The target was a DUF86 domain-containing protein from Chloroflexota.

Target sequence: MSHNKIETEYRDKTYLGDILDSIRRIEGYIHKVNKKAFLENLMMQDAVMRQIEIIGEASNNVSAEFQEKYDHLPWSQMRAIRNKIVHDYRGINIEIIWDTVKKDLPILKEQVSKFLGE

Starting minibinder sequence: MSPEARRAERRFRRKMRPYFGAMWTLLILASETGDDELRERISEIRDVLADGAMKTIHDHDREMERLAEEAR

The two are predicted to dock like this:
Amino acid sequence: MSHNKIETEYRDKTYLGDILDSIRRIEGYIHKVNKKAFLENLMMQDAVMRQIEIIGEASNNVSAEFQEKYDHLPWSQMRAIRNKIVHDYRGINIEIIWDTVKKDLPILKEQVSKFLGE
Amino acid sequence: MSPEARRAERRFRRKMRPYFGAMWTLLILASETGDDELRERISEIRDVLADGAMKTIHDHDREMERLAEEAR
Repeated sequence: MSHNKIETEYRDKTYLGDILDSIRRIEGYIHKVNKKAFLENLMMQDAVMRQIEIIGEASNNVSAEFQEKYDHLPWSQMRAIRNKIVHDYRGINIEIIWDTVKKDLPILKEQVSKFLGE
Repeated sequence: MSPEARRAERRFRRKMRPYFGAMWTLLILASETGDDELRERISEIRDVLADGAMKTIHDHDREMERLAEEAR
């Protein structure tokens, strides 16, 4: 394996680690929190949205080679949700954030954990 | 990776791609509707898809573990 490919693999694993850490932070924030409570807690909403932005940024930094190799993963969707938060903040439907957290992130967590041997 | 494991991985990716596609399309539709009842129906459908996706992942994990043990 060339020096350049070793460095790319290391960097990809670092960004995947950032994704996993952010998912775990979200899980901690919403531990024992139901949908109604989440919709009423603006601080928690902001904290969760910040972590989703981090997930999207980290996913964008994963190498194109890795993204193409594992193209079943929702690379474009992770970028799209981040872009919606950044550019359409006032138009964000917070129920969509909740759905992302409850339905999409567990699937992503399972996939990312495997790449990191967790 | 053995040829068998590579084939299993390709089948898994083929199965998973439509789950991600459908879930994302429905998420976008839910984000664009002002109809609360439609949004709730979409949420229920996304629950079913998420369960299916997780089962597909878990089944694949078991298959890959079996193939790795057989290759030893």

None of these binders was made or tested, and every structure and binding effect described here is a computed prediction.

The first variant, A30T, changed an alanine on the binder's first helix that only grazed the target's Ile96. The modelled complex seemed about as tightly bound as before. Threonine rested more fully against Ile96, but the extra contact apparently counted for little, and the starting design remained the incumbent.

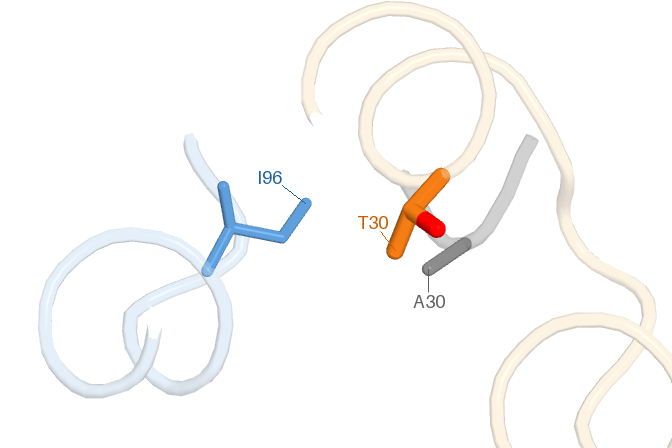
A30T beside the target's Ile96, with the old side chain gray, the new one orange and target residues blue. Throughout, dashed lines are the polar contacts of just the one model drawn; the text counts only contacts that most of the models share.

M23H replaced a first-helix methionine lying against the target's Lys103 and Ile107. The prediction was a setback. Histidine kept the Lys103 contact and hydrogen-bonded to the target's Asp104, but left Ile107. A rigid, polar ring probably fitted here less well than a flexible, nonpolar chain.

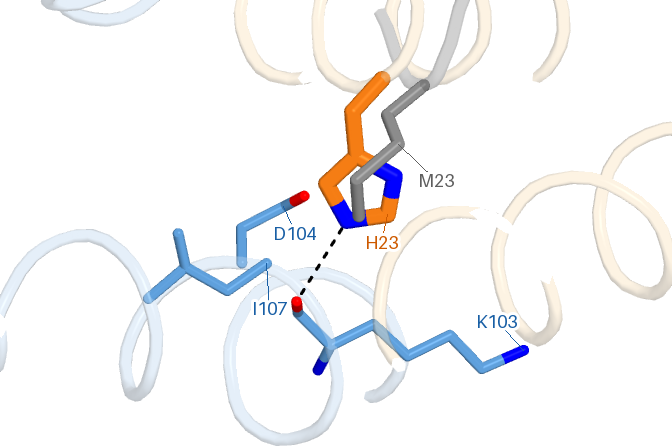
M23H with the target's Lys103, Asp104 and Ile107.

D61N altered a second-helix aspartate that formed a salt bridge with the target's Lys114 but also sat near its Glu110. The mutation tightened predicted binding and was carried forward. Asparagine still reached Lys114, now through a hydrogen bond. Relieving the repulsion from Glu110 was likely worth more than the salt bridge.

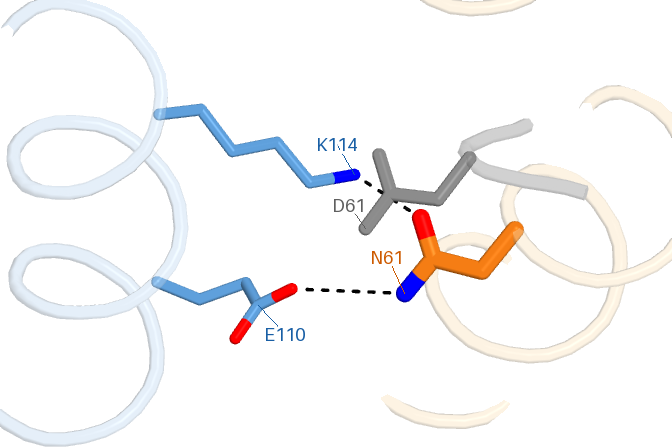
D61N with the target's Glu110 and Lys114.

A53Y enlarged a second-helix alanine nestled against the target's Ile107. This variant was computed to be a worse binder than the incumbent. Tyrosine hardly reached Ile107, and contacts shifted nearby, with the binder's Met23 losing that residue and its Tyr19 gaining it. The ring may have been too large for the space.

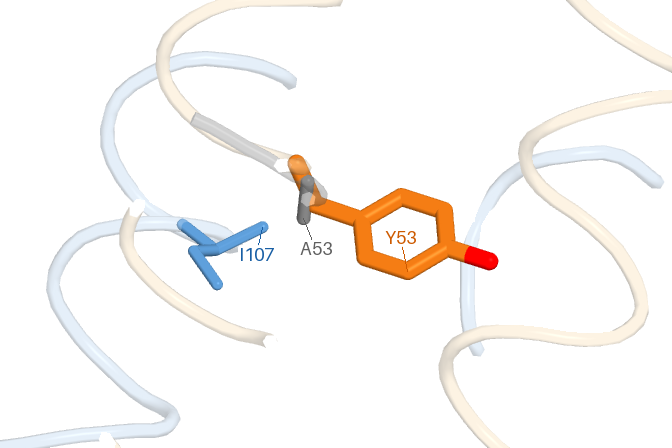
A53Y beside the target's Ile107.

W24L exchanged a first-helix tryptophan that, in the incumbent, touched the target's Pro74, Gln77, Met78 and Asp104. The resulting binder was predicted to grip more firmly and became the incumbent. Leucine lay against the target's Ser76 and Gln77, while the binder's Leu27 reached Ile81 and its Ser43 hydrogen-bonded to Asp99. A smaller nonpolar side chain perhaps let both helices settle better.

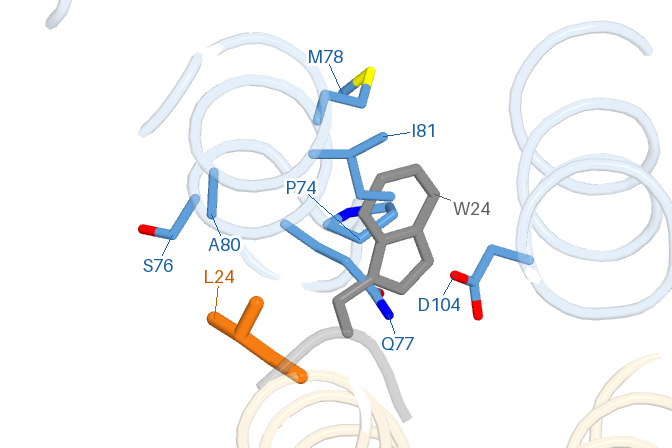
W24L amid target residues including Pro74, Ser76, Gln77, Met78 and Asp104.

F20L+M23D+I57H changed three nonpolar binder residues. Phe20 had touched the target's His72, Leu73, Pro74 and Ile107, Met23 its Lys103 and Ile107, and Ile57 its Glu110 and Gln111. The complex seemed far more loosely bound, and no reliable binding arrangement emerged. Placing an aspartate near the target's Asp104 could have been costly, although the three effects could not be separated.

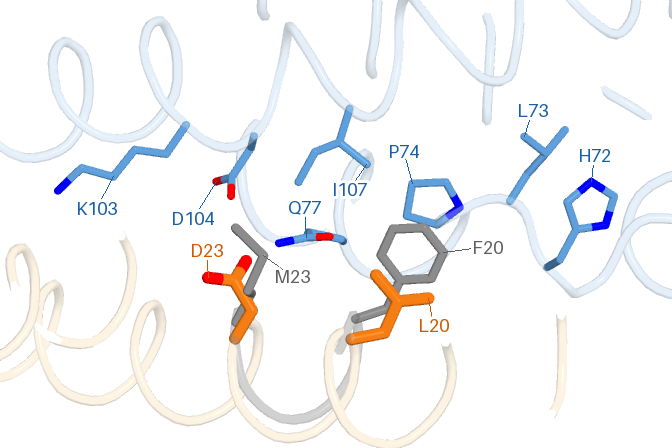
F20L and M23D laid onto the incumbent's pose, near the target's His72, Pro74, Lys103, Asp104 and Ile107.

F20N+L27F+S31V ran along the binder's first helix. Phe20 had covered the target's His72 to Pro74 and Ile107, Leu27 had touched Ile81 and Ile96, and Ser31 had touched Ile96. The set was a predicted improvement, and all three mutations were kept.

Asn20 hydrogen-bonded to the backbone of the target's His72 and stayed against Pro74. Phe27 spread across the target's Gln77, Ala80, Ile81 and Ile96, and Val31 met Lys84 as well as Ile96. A polar group by the loop and fuller coverage of the nonpolar patch both made chemical sense, but no single mutation could be credited.

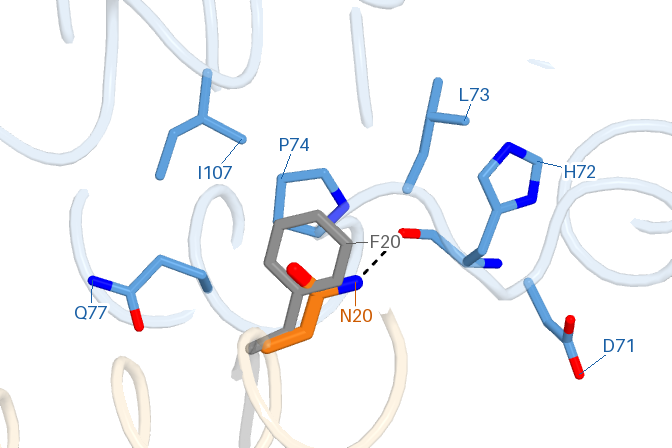
F20N among target residues including His72, Leu73, Pro74 and Ile107.

L24V+S43N+R46S involved both binder helices. Leu24 had contacted the target's Ser76 and Gln77, Ser43 had hydrogen-bonded to Asp99 and Lys103, and Arg46 had formed salt bridges with Asp99 and Asp104. Together, the mutations greatly loosened predicted binding, leaving no dependable model of the complex. Losing the arginine's charge was one plausible cause among several.

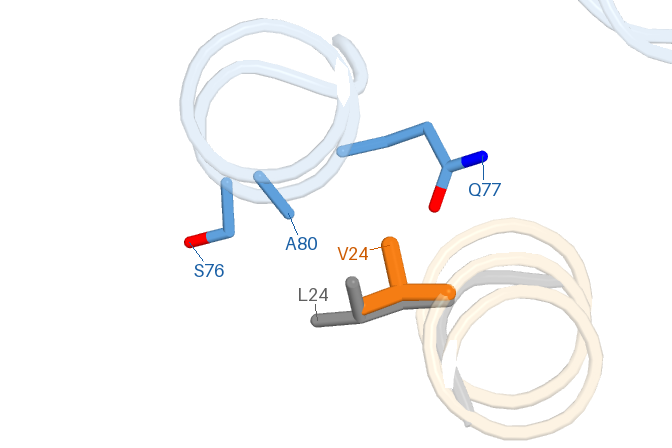
L24V laid onto the incumbent's pose, by the target's Ser76, Gln77 and Ala80.

A30W put a large ring in place of the alanine that now rested on the target's Ile96. The variant was predicted to bind less well than the incumbent. Tryptophan touched the target's Glu95 and Ile96, but the binder's Arg39 lost Ile96 and its Ser43 lost the hydrogen bond to Asp99. Since threonine had been tolerated here, bulk was the likely problem.

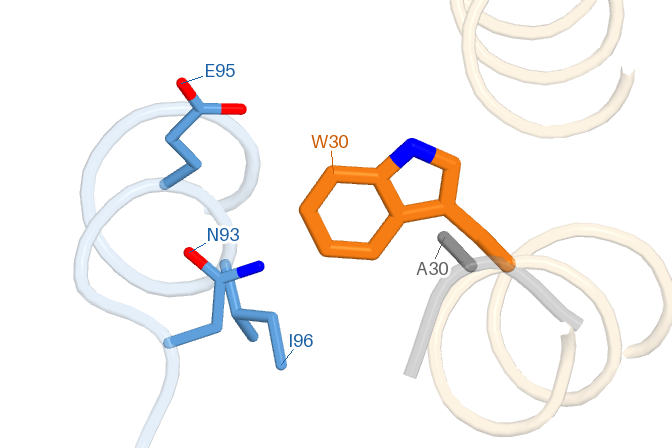
A30W with the target's Asn93, Glu95 and Ile96.

F27E+D47E+I57L replaced the binder's Phe27, which covered the target's Gln77, Ala80, Ile81 and Ile96, along with Asp47, against Lys103, and Ile57, against Ile107 and Gln111. The expected grip was much weaker, and the binder could not be placed with confidence. A carboxylate on the nonpolar patch seemed the likeliest cause, though it was not tried alone.

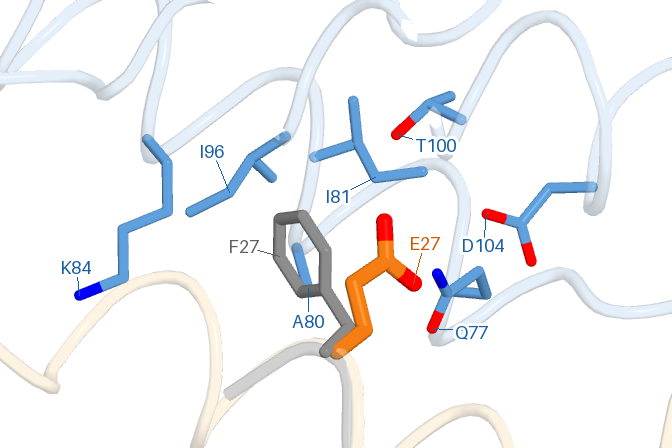
F27E laid onto the incumbent's pose, with target residues including Gln77, Ala80, Ile81 and Ile96.

S43N, taken alone, changed the second-helix serine hydrogen-bonded to the target's Asp99 and Lys103. The modelled complex seemed far more loosely bound. Asparagine still bonded to Asp99 but merely leaned on Lys103, and the binder's Arg39 and Ala50 lost their contacts with Ile96 and Lys103, respectively. Serine's small size probably let the helix approach closely enough to engage both charged residues.

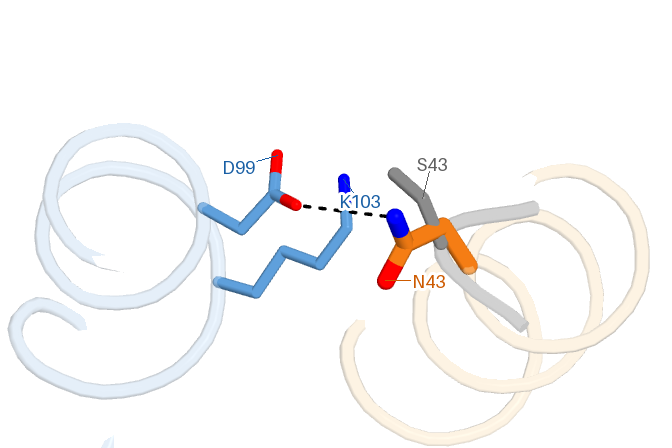
S43N with the target's Asp99 and Lys103.

F12N+A53I+M54I altered the binder's Phe12, against the target's His72, its Ala53, against Ile107, and its Met54, which spanned Pro106, Ile107 and Glu110. This was likely a setback. Asn12 only brushed His72, both new isoleucines touched just Ile107, and the binder's Arg13 lost its hold on the target's Lys69 and Tyr70. Weaker anchoring at that loop or the loss of methionine's reach could each have contributed.

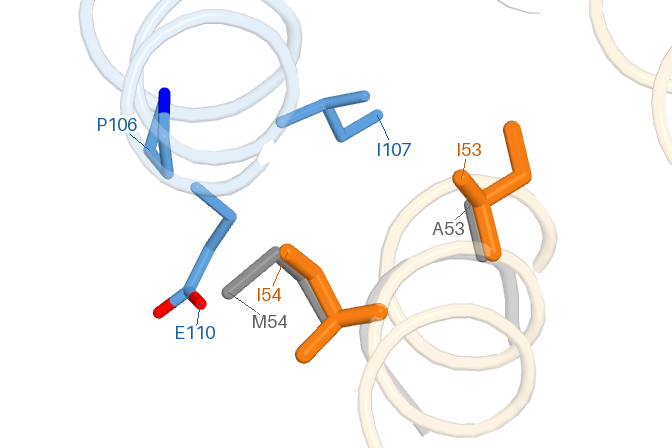
M54I and A53I with the target's Pro106, Ile107 and Glu110.

A50Y enlarged a second-helix alanine touching the target's Lys103. Predicted binding was roughly preserved, and the incumbent stayed. Tyrosine extended to the target's Pro106 and Ile107, while the binder's Asp47 lost contact with Lys103. There seemed to be room for a ring, but no net reward.

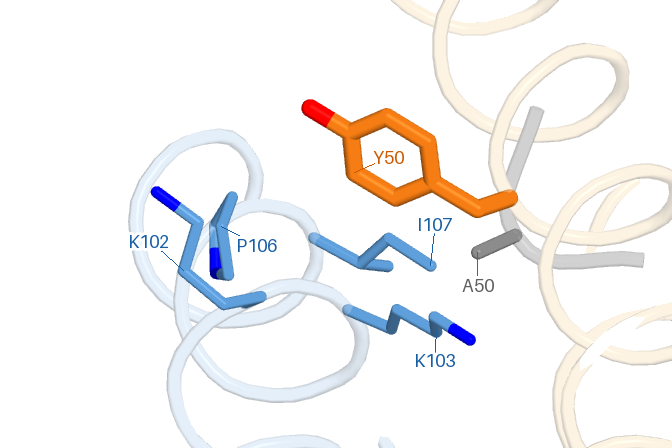
A50Y with the target's Lys102, Lys103, Pro106 and Ile107.

R39K+R46P+H58Q lay along the binder's second helix. Arg39 had touched the target's Asn93 and Ile96, Arg46 had paired with Asp99 and Asp104, and His58 had skimmed Glu110. The variant was computed to be a far worse binder, with no trustworthy pose. Proline cannot form salt bridges and tends to break helices, making it the main suspect, though not an isolated one.

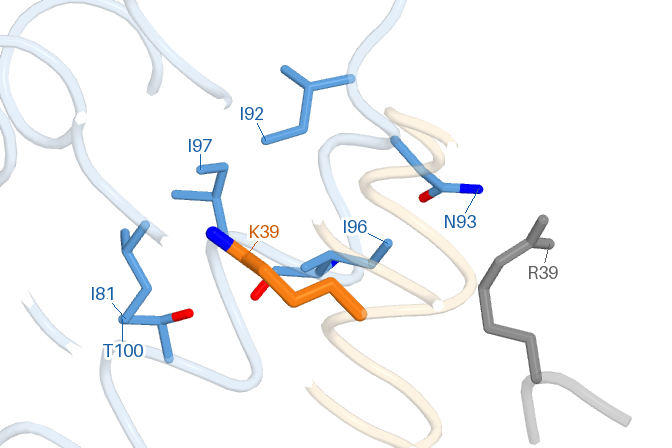
R39K laid onto the incumbent's pose, near target residues including Asn93 and Ile96.

M23I+F27R+D47E changed the binder's Met23 and Asp47, both against the target's Lys103, and its Phe27, on the patch around Ile81 and Ile96. The predicted grip was much less firm. Ile23 made only glancing contacts, and Glu47 stayed on Lys103. Arg27 formed a salt bridge with the target's Asp104 and a hydrogen bond to the Gln77 backbone, but left the nonpolar patch. These polar bonds probably could not repay the lost packing, though the other mutations may have shared the cost.

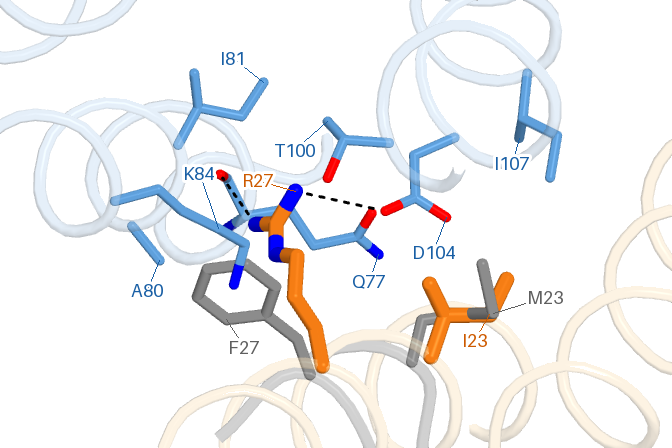
F27R and M23I with target residues including Gln77, Ile81, Asp104 and Ile107.

R17H replaced a first-helix arginine that formed a salt bridge with the target's Asp71. The modelled complex seemed about as tightly bound, so arginine was retained. Histidine lay against Asp71 and hydrogen-bonded to it, suggesting that this loop residue did not need a fully charged partner.

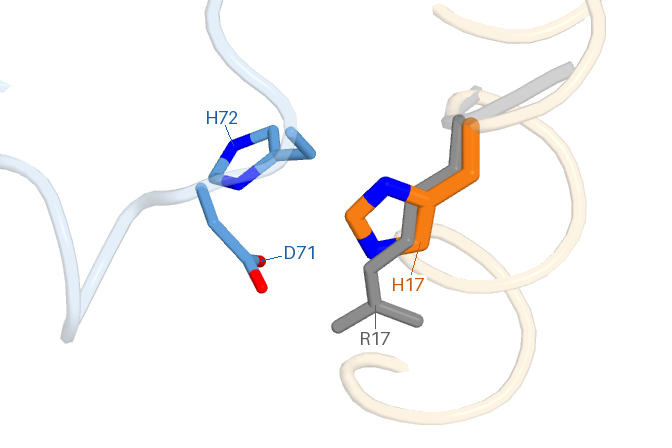
R17H with the target's Asp71 and His72.

L24D changed the binder leucine that lay on the target's Ser76 and hydrogen-bonded through backbone to Gln77. It was a large predicted setback, and no convincing complex was obtained. Aspartate is similar in shape, so the cost likely came from pressing a charge, stripped of water, against a surface that suited leucine.

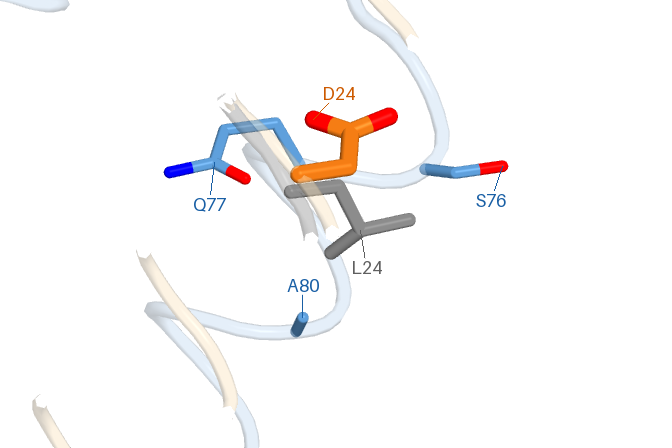
L24D laid onto the incumbent's pose, by the target's Ser76, Gln77 and Ala80.

R46D reversed the charge of the binder arginine paired with the target's Asp99 and Asp104. Predicted binding loosened greatly, and the binder's placement became uncertain. Attraction to those aspartates presumably turned into repulsion, consistent with the poor showing of the combinations that put serine or proline here.

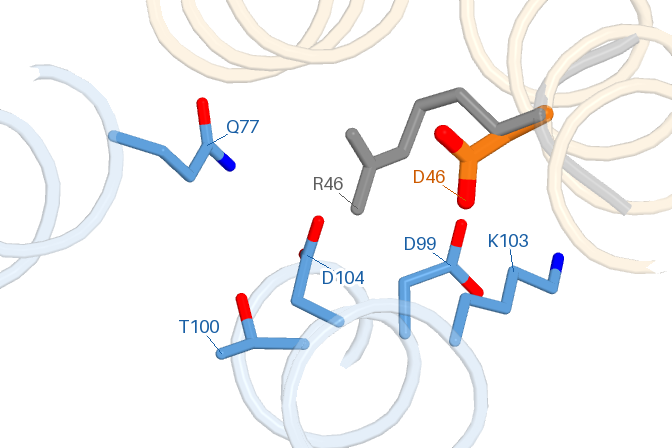
R46D laid onto the incumbent's pose, with target residues including Asp99, Lys103 and Asp104.

The best design overall carried F20N+W24L+L27F+S31V+D61N. It was predicted to bind far better than the starting design, with a confidently modelled interface.

Final sequence: MSPEARRAERRFRRKMRPYNGAMLTLFILAVETGDDELRERISEIRDVLADGAMKTIHDHNREMERLAEEAR

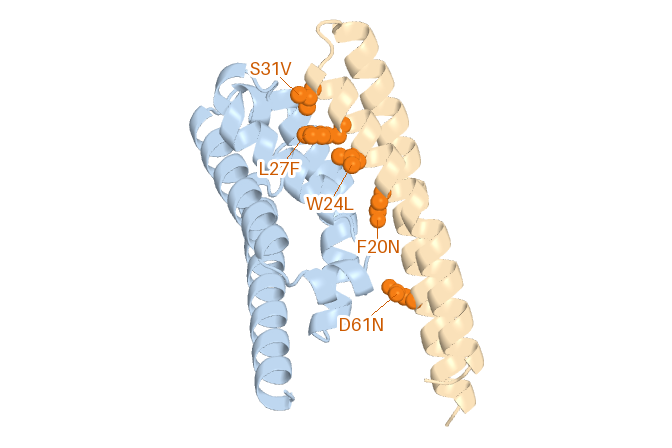
The final complex, with the target pale blue, the binder pale orange and side chains that differ from the start as orange spheres.

The predictions favored a binder that combined nonpolar packing with a few well-placed polar groups. On its second helix, Arg46 supplied positive charge to the target's Asp99 and Asp104, small Ser43 bonded to Asp99 and Lys103, and neutral Asn61 reached Lys114 without repelling Glu110. On its first helix, Leu24 suited the target's Ser76 and Gln77, and methionine was preferred to histidine at position 23. The binder's Phe27 and Val31 on the patch around Ile96, and its Asn20 beside the His72 loop, were favored as a group.

Binder positions 17 and 50 tolerated the substitutions tried. The predictions argued against large rings at positions 30 and 53, asparagine at 43, and negative charge at 24 or 46. Charge at 27 also looked unfavorable, although it was only tried alongside other mutations.